# Side-chain swaps in a minibinder against a cyanovirin-N domain-containing protein

The target was a cyanovirin-N domain-containing protein from Aspergillaceae.

Target sequence: MRFTSTFLILAAAMGAIAAPNAEPVQLEARDERISVDICSGVNLGNCINIGIYTQHQCYNLNGSPVNDNVKSVRIPNGYRCRFWDSTKCNGGGTGDIQAPGNNNINGGSLSSIKCYKN

Starting binder sequence: DEAEEKEELYRAEQKLEDEQLREIRAAHAAAGGGQQQQSPSLSGLSPATLRRLKRKSKILEQMQEYEEMMFKGSSLSLEEIRRKMERLIAEFRQ

Folding the sequences together gives this model.
Amino acid sequence: MRFTSTFLILAAAMGAIAAPNAEPVQLEARDERISVDICSGVNLGNCINIGIYTQHQCYNLNGSPVNDNVKSVRIPNGYRCRFWDSTKCNGGGTGDIQAPGNNNINGGSLSSIKCYKN
Amino acid sequence: DEAEEKEELYRAEQKLEDEQLREIRAAHAAAGGGQQQQSPSLSGLSPATLRRLKRKSKILEQMQEYEEMMFKGSSLSLEEIRRKMERLIAEFRQ
């Protein structure tokens, strides 16, 4: 068979190359990933569950079933979250919502969230 | 040591988020808004107030780019990122 050497060379080449300067995941001790329920109904009705890194991650809700329709949220003990009308965690928003959450968020269209450790 | 410096920058941005929201709430109160939502929007504010708040929103967007660099790594040193973010904080408060 005249083609066996060719495919072996490709396999060896793939195994020899690690991406240099691949973006390292530098998880600091304070960069915790927490589980939050974001709900389109009041009293934690019709929720999605997301994992979000505290302190720095602006989570864009665009494309989710809860985008522009957040009515309640569950937040783990020891944490707080902020929602904003924009997708970029700026401008108008809810301000701090402390754990355990809020069962009836009375606000505008919310399109982003950021969470923080207390 | 670097983790502590990053944490200080994250907290500084968090304070600016608070400052902007308080400014939006104060602008609605000054405009005589009798009903306010828990999540006040930018609608109904004067053009001058909107321009100022939108400039501040752009500054927060720029700060988030430096936050991403601190989390993912970048060619900029932490000292360079710190100087850039401190300049943005000063611009935000003008």
């Amino acid at each position: 068979m005249r083609f066996t050497s060719t495919f072996l060379i490709l396999a060896a080449a793939m195994g020899a190359i690690a991406a240099p300067n691949a973006e390292p995941v530098q998880l600091e001790a304070r960069d915790e990933r927490i589980s939050v329920d974001i709900c389109s109904g009041v009293n934690l009705g019709n929720c999605i569950n997301i994992g979000i890194y505290t302190q720095h991650q602006c989570y864009n809700l665009n494309g989710s079933p809860v985008n522009d329709n957040v009515k309640s949220v569950r937040i783990p003990n020891g944490y707080r979250c902020r929602f904003w009308d924009s997708t970029k965690c700026n401008g108008g928003g809810t301000g701090d919502i402390q754990a355990p959450g809020n069962n009836n968020i009375n606000g505008g269209s919310l399109s982003s969230i950021k969470c923080y450790k207390n | 040591d670097e983790a502590e410096e990053k944490e200080e920058l994250y907290r500084a941005e968090q304070k600016l988020e608070d400052e902007q929201l308080r400014e939006i709430r104060a602008a609605h109160a000054a405009a005589g808004g009798g009903q306010q939502q828990q999540s006040p929007s930018l609608s109904g504010l004067s053009p001058a107030t909107l321009r100022r708040l939108k400039r501040k929103s752009k500054i927060l967007e720029q700060m988030q780019e430096y936050e991403e660099m601190m989390f993912k790594g970048s060619s900029l040193s932490l000292e360079e990122i710190r100087r850039k973010m401190e300049r943005l904080i000063a611009e935000f408060r003008q």

All structures and binding outcomes described here were predicted by computation, and none was measured.

Mutant 1. Swapping binder Leu21 to Ala and Ser41 to Ala decreased predicted affinity. Leu21, in the first helix, had rested against target Gly93, which the short alanine no longer reached. Loop position 41 only grazed target Asp85 with either side chain. The lost contact at 21 was the likelier cause, although the swaps were not tested apart. The starting design remained the current lead.

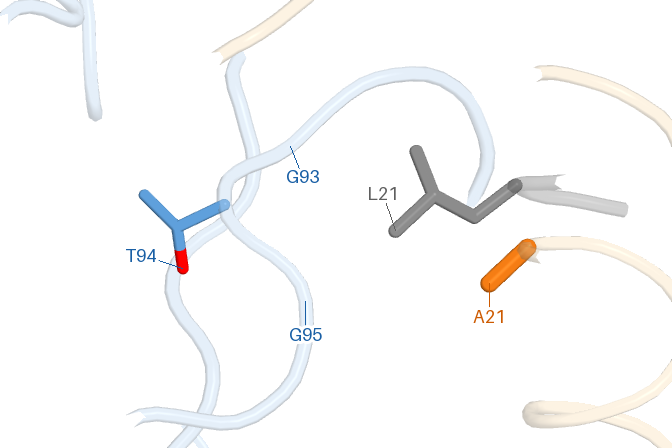
Binder Leu21 to Ala beside target Gly93, Thr94 and Gly95, with the old side chain gray, the new one orange and target residues blue. Throughout, dashed lines are the polar contacts of just the one model drawn; a bond that most other predictions lack is treated as absent in the text.

Mutant 2. With binder Phe71 changed to Arg, predicted affinity was essentially unchanged. The phenylalanine, in the second helix, had touched target His56, whereas the arginine lay against neighboring Gln55. One contact seemed to substitute for the other, suggesting that an aromatic ring was dispensable here at this stage. The swap was not kept.

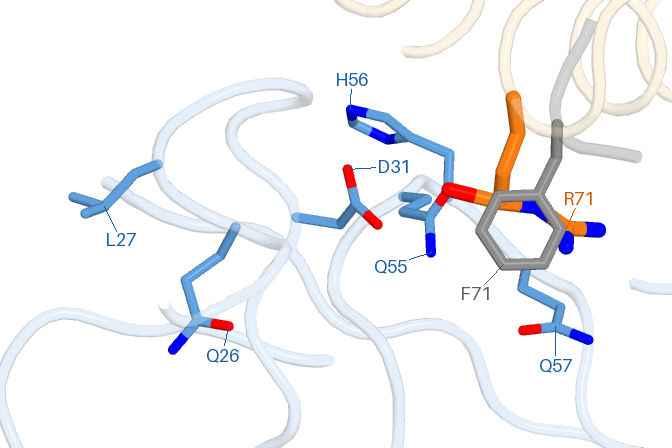
Binder Phe71 to Arg near target Gln55, His56 and Gln57.

Mutant 3. Binder Arg11 to Lys with Phe71 to Leu performed on a par with the current lead in silico. Arg11, in the first helix, had sat near the similarly positive target Arg30, while lysine made no lasting contact. Leu71 met target Gln57 instead of His56. Any relief of repulsion brought no net benefit, and neither swap was retained.

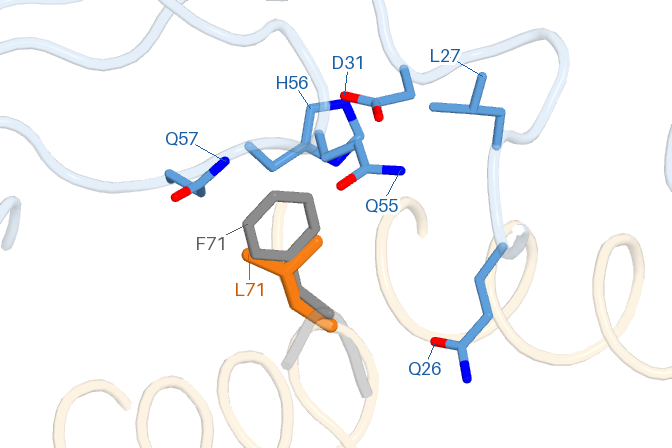
Binder Phe71 to Leu near target Gln55, His56 and Gln57.

Mutant 4. Changing binder Leu42 to Met increased predicted affinity. The leucine, in the loop between the helices, had not consistently engaged the target, but methionine settled against target Gly91. Binder Ser39 also gained a hydrogen bond to the backbone of target Gly93. Glycines leave the main chain exposed, and the longer, flexible methionine probably reached this surface more easily than branched leucine. This mutant became the current lead.

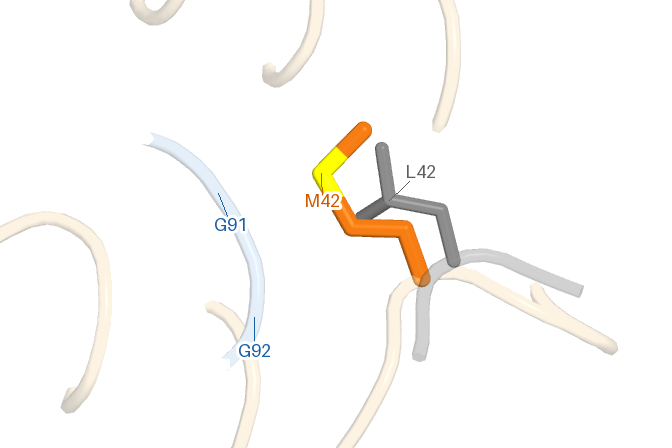
Binder Leu42 to Met beside target Gly91 and Gly92.

Mutant 5. The combination of binder Asp18 to Thr and Glu67 to Leu was expected to be a much weaker binder. In the first helix, the salt bridge from Asp18 to target Arg82 became a hydrogen bond from threonine, although the unfavorable proximity to negative target Asp96 ended. In the second, Leu67 lost the glutamate's salt bridge to target Lys114 and most of its contact with His56. Removing acidic partners from these basic residues plausibly explained the drop, and both swaps were discarded.

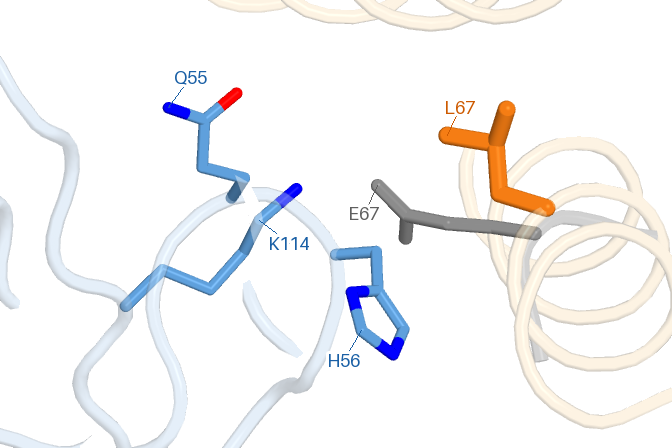
Binder Glu67 to Leu with target Gln55, His56 and Lys114.

Mutant 6. Predicted affinity decreased sharply when binder Glu17 was changed to Asp. From the first helix, the glutamate had formed salt bridges with target Arg82 and Lys114, hydrogen-bonded to Tyr116 and leaned on Trp84. The mutant could not be placed reliably on the target, so its contacts were unknown. Aspartate has the same charge but is one methylene shorter, which implied that reach mattered here. Glu17 was retained.

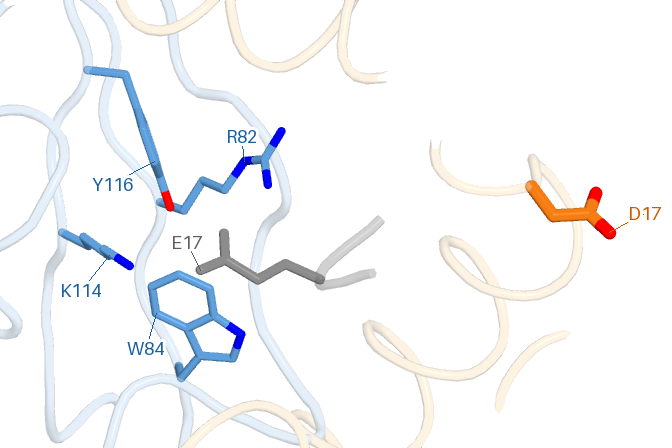
Binder Glu17 to Asp, overlaid on the earlier design's pose, with target Arg82, Trp84, Lys114 and Tyr116.

Mutant 7. Binder Ser39 to His with Pro40 to Val outperformed the current lead in silico. Ser39 had hydrogen-bonded to the target Gly93 backbone and touched Thr94 and Gly107. The larger histidine hydrogen-bonded to target Asp85 and lay across Asp85, Gly93, Gly107 and Gly108. Val40 preserved the proline's main-chain hydrogen bond with Gly93, and binder Gln38 gained hydrogen bonds to the backbone of target Thr94 and Asp96. The binder loop appeared to fit more closely, through the added ring, the removal of the rigid proline or both. Both swaps entered the current lead.

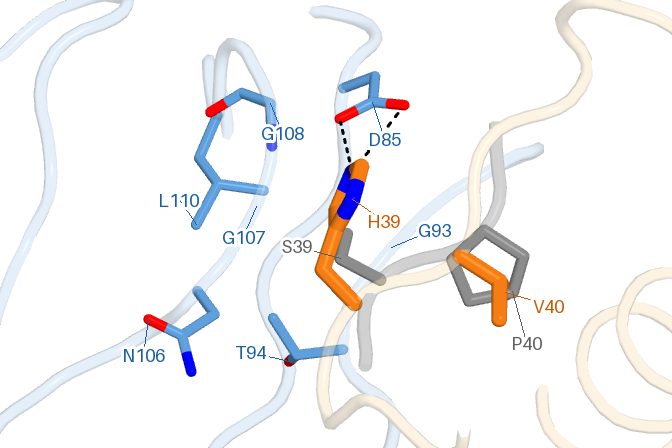
Binder Ser39 to His and Pro40 to Val among target Asp85, Gly93, Thr94, Gly107 and Gly108.

Mutant 8. Binder Ile24 to Asn with Gln64 to Trp underperformed in silico. Ile24, in the first helix, had covered target Gly91, while the polar asparagine only brushed Gly92. In the second helix, Trp64 stayed against target Cys58 but lacked the glutamine's hydrogen bond to the His56 backbone. Either loss could have contributed, and neither swap was carried forward.

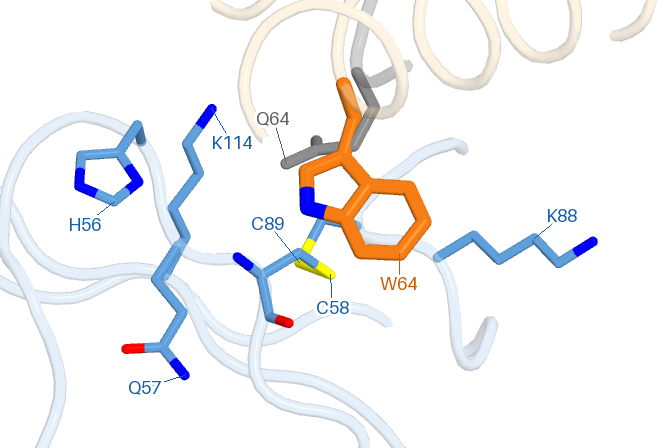
Binder Gln64 to Trp near target His56, Gln57, Cys58 and Lys114.

Mutant 9. Swapping binder Tyr10 to Glu and Gln20 to His caused a large decrease in predicted affinity. Both positions lay in the first helix, where Tyr10 had rested on target Gln55 and His56 and Gln20 had hydrogen-bonded to the Gly91 backbone. No trustworthy binding arrangement emerged for the mutant. Loss of the broad aromatic surface or of the amide's hydrogen bond may have been responsible, but the two could not be distinguished. The current lead stood.

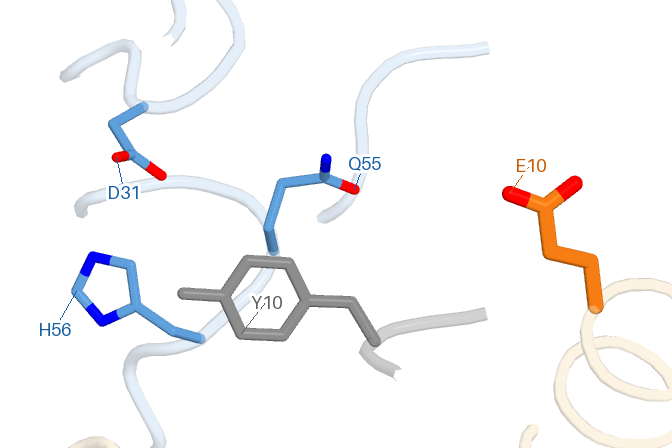
Binder Tyr10 to Glu, overlaid on the earlier design's pose, with target Asp31, Gln55 and His56.

Mutant 10. With binder Gln14 changed to Glu and Leu21 to His, the design was expected to be a stronger binder. Gln14, in the first helix, had hydrogen-bonded to target Arg80. Glutamate, similar in shape but charged, formed salt bridges with Arg80 and Arg82, kept the contact with Tyr116 and added one with His56, at the cost of approaching negative Asp96. His21 traded the leucine's contact with target Gly93 for Thr94 and Gly95, hydrogen-bonding to the Gly95 backbone. Better charge pairing and the new backbone bond may both have helped. The pair was adopted into the current lead.

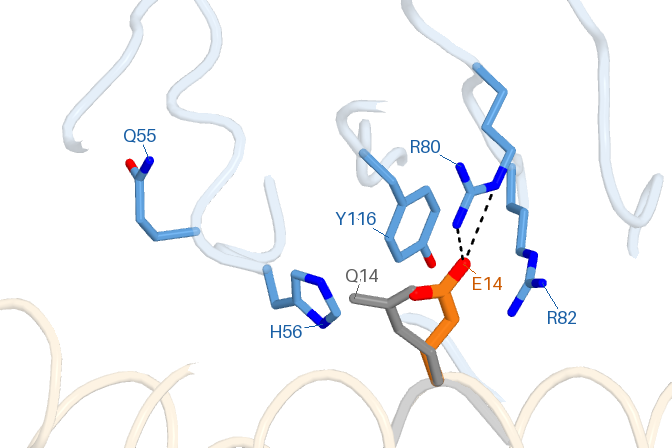
Binder Gln14 to Glu with target His56, Arg80, Arg82 and Tyr116.

Mutant 11. Binder Gln64 to Asn with Glu68 to Leu left predicted affinity about level. The shorter Asn64 gave up target His56 and Cys58, but kept a hydrogen bond to Lys114 and formed another with the Lys88 backbone. Position 68, also in the second helix, hardly met target Gln57 before or after. A smaller amide thus seemed able to find alternative partners at 64. Neither swap was kept.

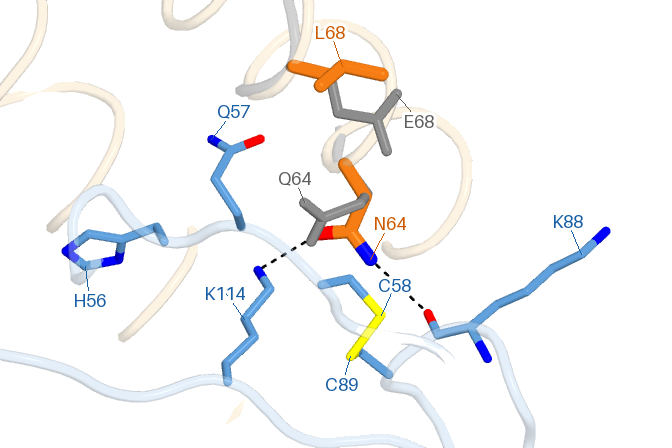
Binder Gln64 to Asn and Glu68 to Leu near target His56, Gln57, Cys58, Lys88 and Lys114.

Mutant 12. Predicted affinity decreased with binder Glu17 to Ile and Glu68 to Met. Isoleucine still touched target Arg82 and Trp84, but could not reproduce the salt bridges or the hydrogen bond to Tyr116. Met68 remained marginal, skimming target His56, so position 17 was the likelier cause. The decrease was milder than with aspartate in the earlier background, perhaps because nonpolar contact survived and binder Asp18 gained a salt bridge to target Arg82. The current lead was unchanged.

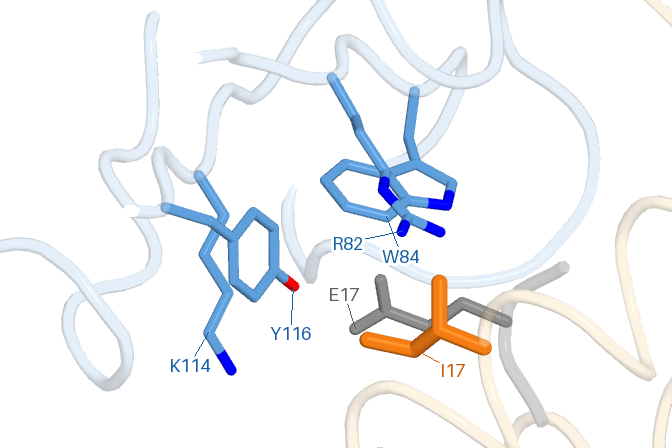
Binder Glu17 to Ile with target Arg82, Trp84, Lys114 and Tyr116.

Mutant 13. Binder Glu67 to Leu with Phe71 to Arg underperformed by a wide margin in silico. In the current lead, Glu67 paired with target Lys114 and made a backbone hydrogen bond to Gln57, while Phe71 lay against Tyr53, Gln55 and Gln57. Neither replacement held a contact, and the binder moved, with its Ser57 and Leu60 leaving target Asn90. Arg71 alone had been neutral and Leu67 had already accompanied a large drop, which pointed to position 67, although Phe71 now had more contact to lose. Both swaps were dropped.

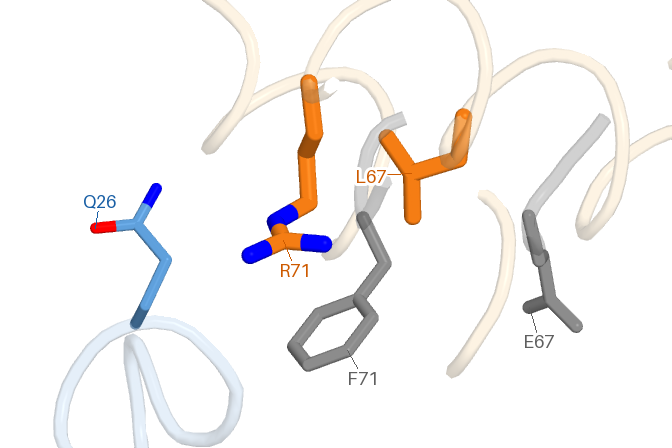
Binder Glu67 to Leu and Phe71 to Arg, with the old binder overlaid on the new pose and target Gln26 drawn.

Mutant 14. Changing binder Glu4 to Asp made no appreciable difference to predicted affinity. Glu4, near the start of the first helix, had no regular partner, whereas aspartate formed a salt bridge with target Arg30. The new contact brought no evident gain, possibly because ion pairs at an exposed edge compete with water. The swap was not retained.

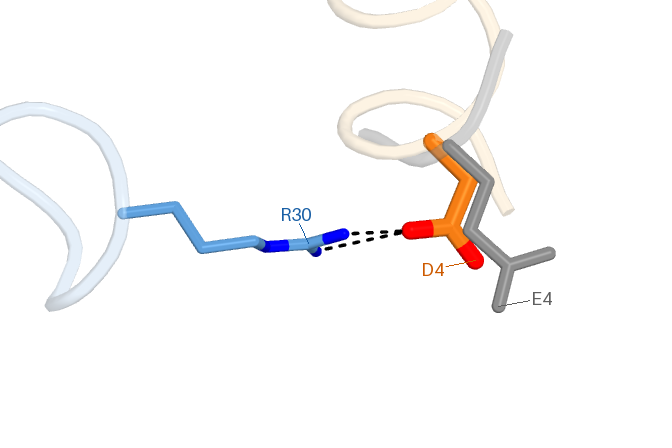
Binder Glu4 to Asp with target Arg30.

Mutant 15. Binder Gln38 to Ser with Leu60 to Thr was expected to be a weaker binder. Gln38 had hydrogen-bonded to target Asn102 and the backbone of Thr94 and Asp96, and had touched Ile97. Serine only grazed target Gly93 and Thr94. In the second helix, Thr60 kept little of the leucine's contact with target Asn90. Both replacements were probably too short, though their effects were not separated, and the current lead was kept.

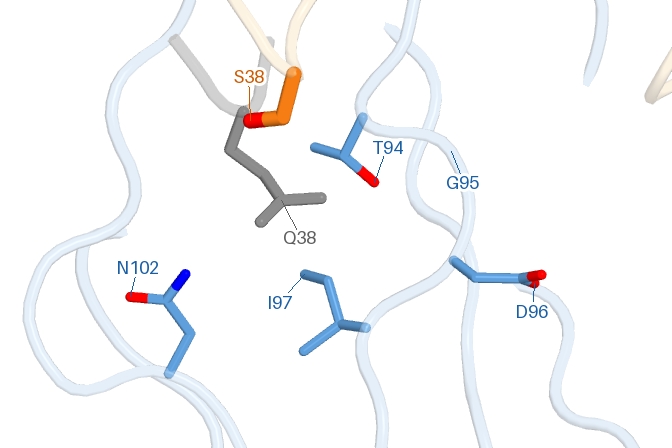
Binder Gln38 to Ser with target Thr94, Gly95, Asp96, Ile97 and Asn102.

Mutant 16. Swapping binder Ile24 to Ser decreased predicted affinity. The small, polar serine lost the isoleucine's contact with target Gly91, and nearby binder His21 lost its hydrogen bond to the target Gly95 backbone. Consistent with mutant 8, this single swap suggested that nonpolar bulk at 24 helped seat the helix on the glycine-rich loop. Ile24 was retained.

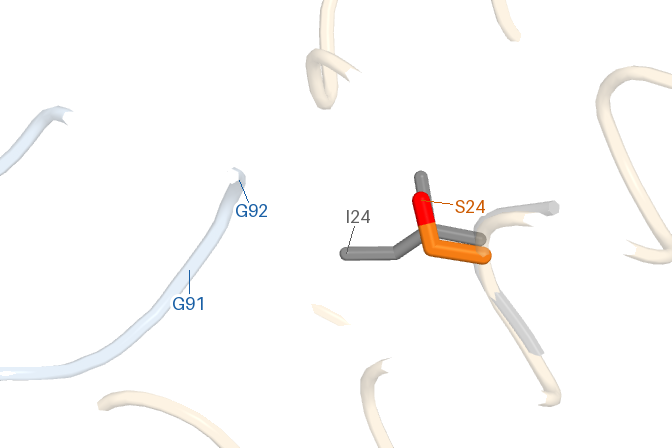
Binder Ile24 to Ser beside target Gly91 and Gly92.

The best design overall was mutant 10, which carried Gln14 to Glu, Leu21 to His, Ser39 to His, Pro40 to Val and Leu42 to Met. Its interface was modelled with confidence, and it was expected to be a much stronger binder than the starting design.

Final binder sequence: DEAEEKEELYRAEEKLEDEQHREIRAAHAAAGGGQQQQHVSMSGLSPATLRRLKRKSKILEQMQEYEEMMFKGSSLSLEEIRRKMERLIAEFRQ

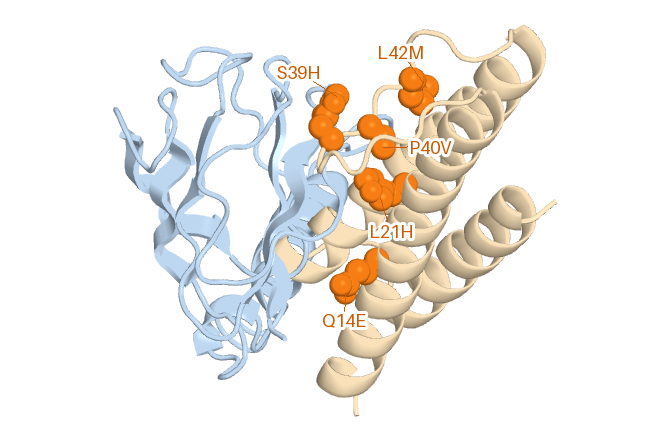
The final complex, with the target pale blue, the binder pale orange and side chains that differ from the start as orange spheres.

The predictions favored long acidic side chains facing the target's basic patch of Arg80, Arg82 and Lys114. Binder Glu14, Glu17 and Glu67 filled this role, alongside Glu13, and the evidence was clearest for Glu17, where charge alone was insufficient. Along the target's glycine-rich loop, they favored nonpolar side chains at binder positions 24 and 42 to cover Gly91. They also favored polar side chains large enough to reach hydrogen-bond partners: binder His21 and Gln38 for the target backbone from Thr94 to Asp96, and His39, beside Val40, for target Asp85. Binder Tyr10, Gln20 and Leu60 appeared worth keeping, although each was changed only in a pair.

The changes to avoid were shortening or neutralizing binder Glu17, placing leucine at 67, and trimming the side chains that met the glycine-rich loop. Binder positions 4, 11, 68 and, in the early background, 71 tolerated swaps but offered no predicted gain.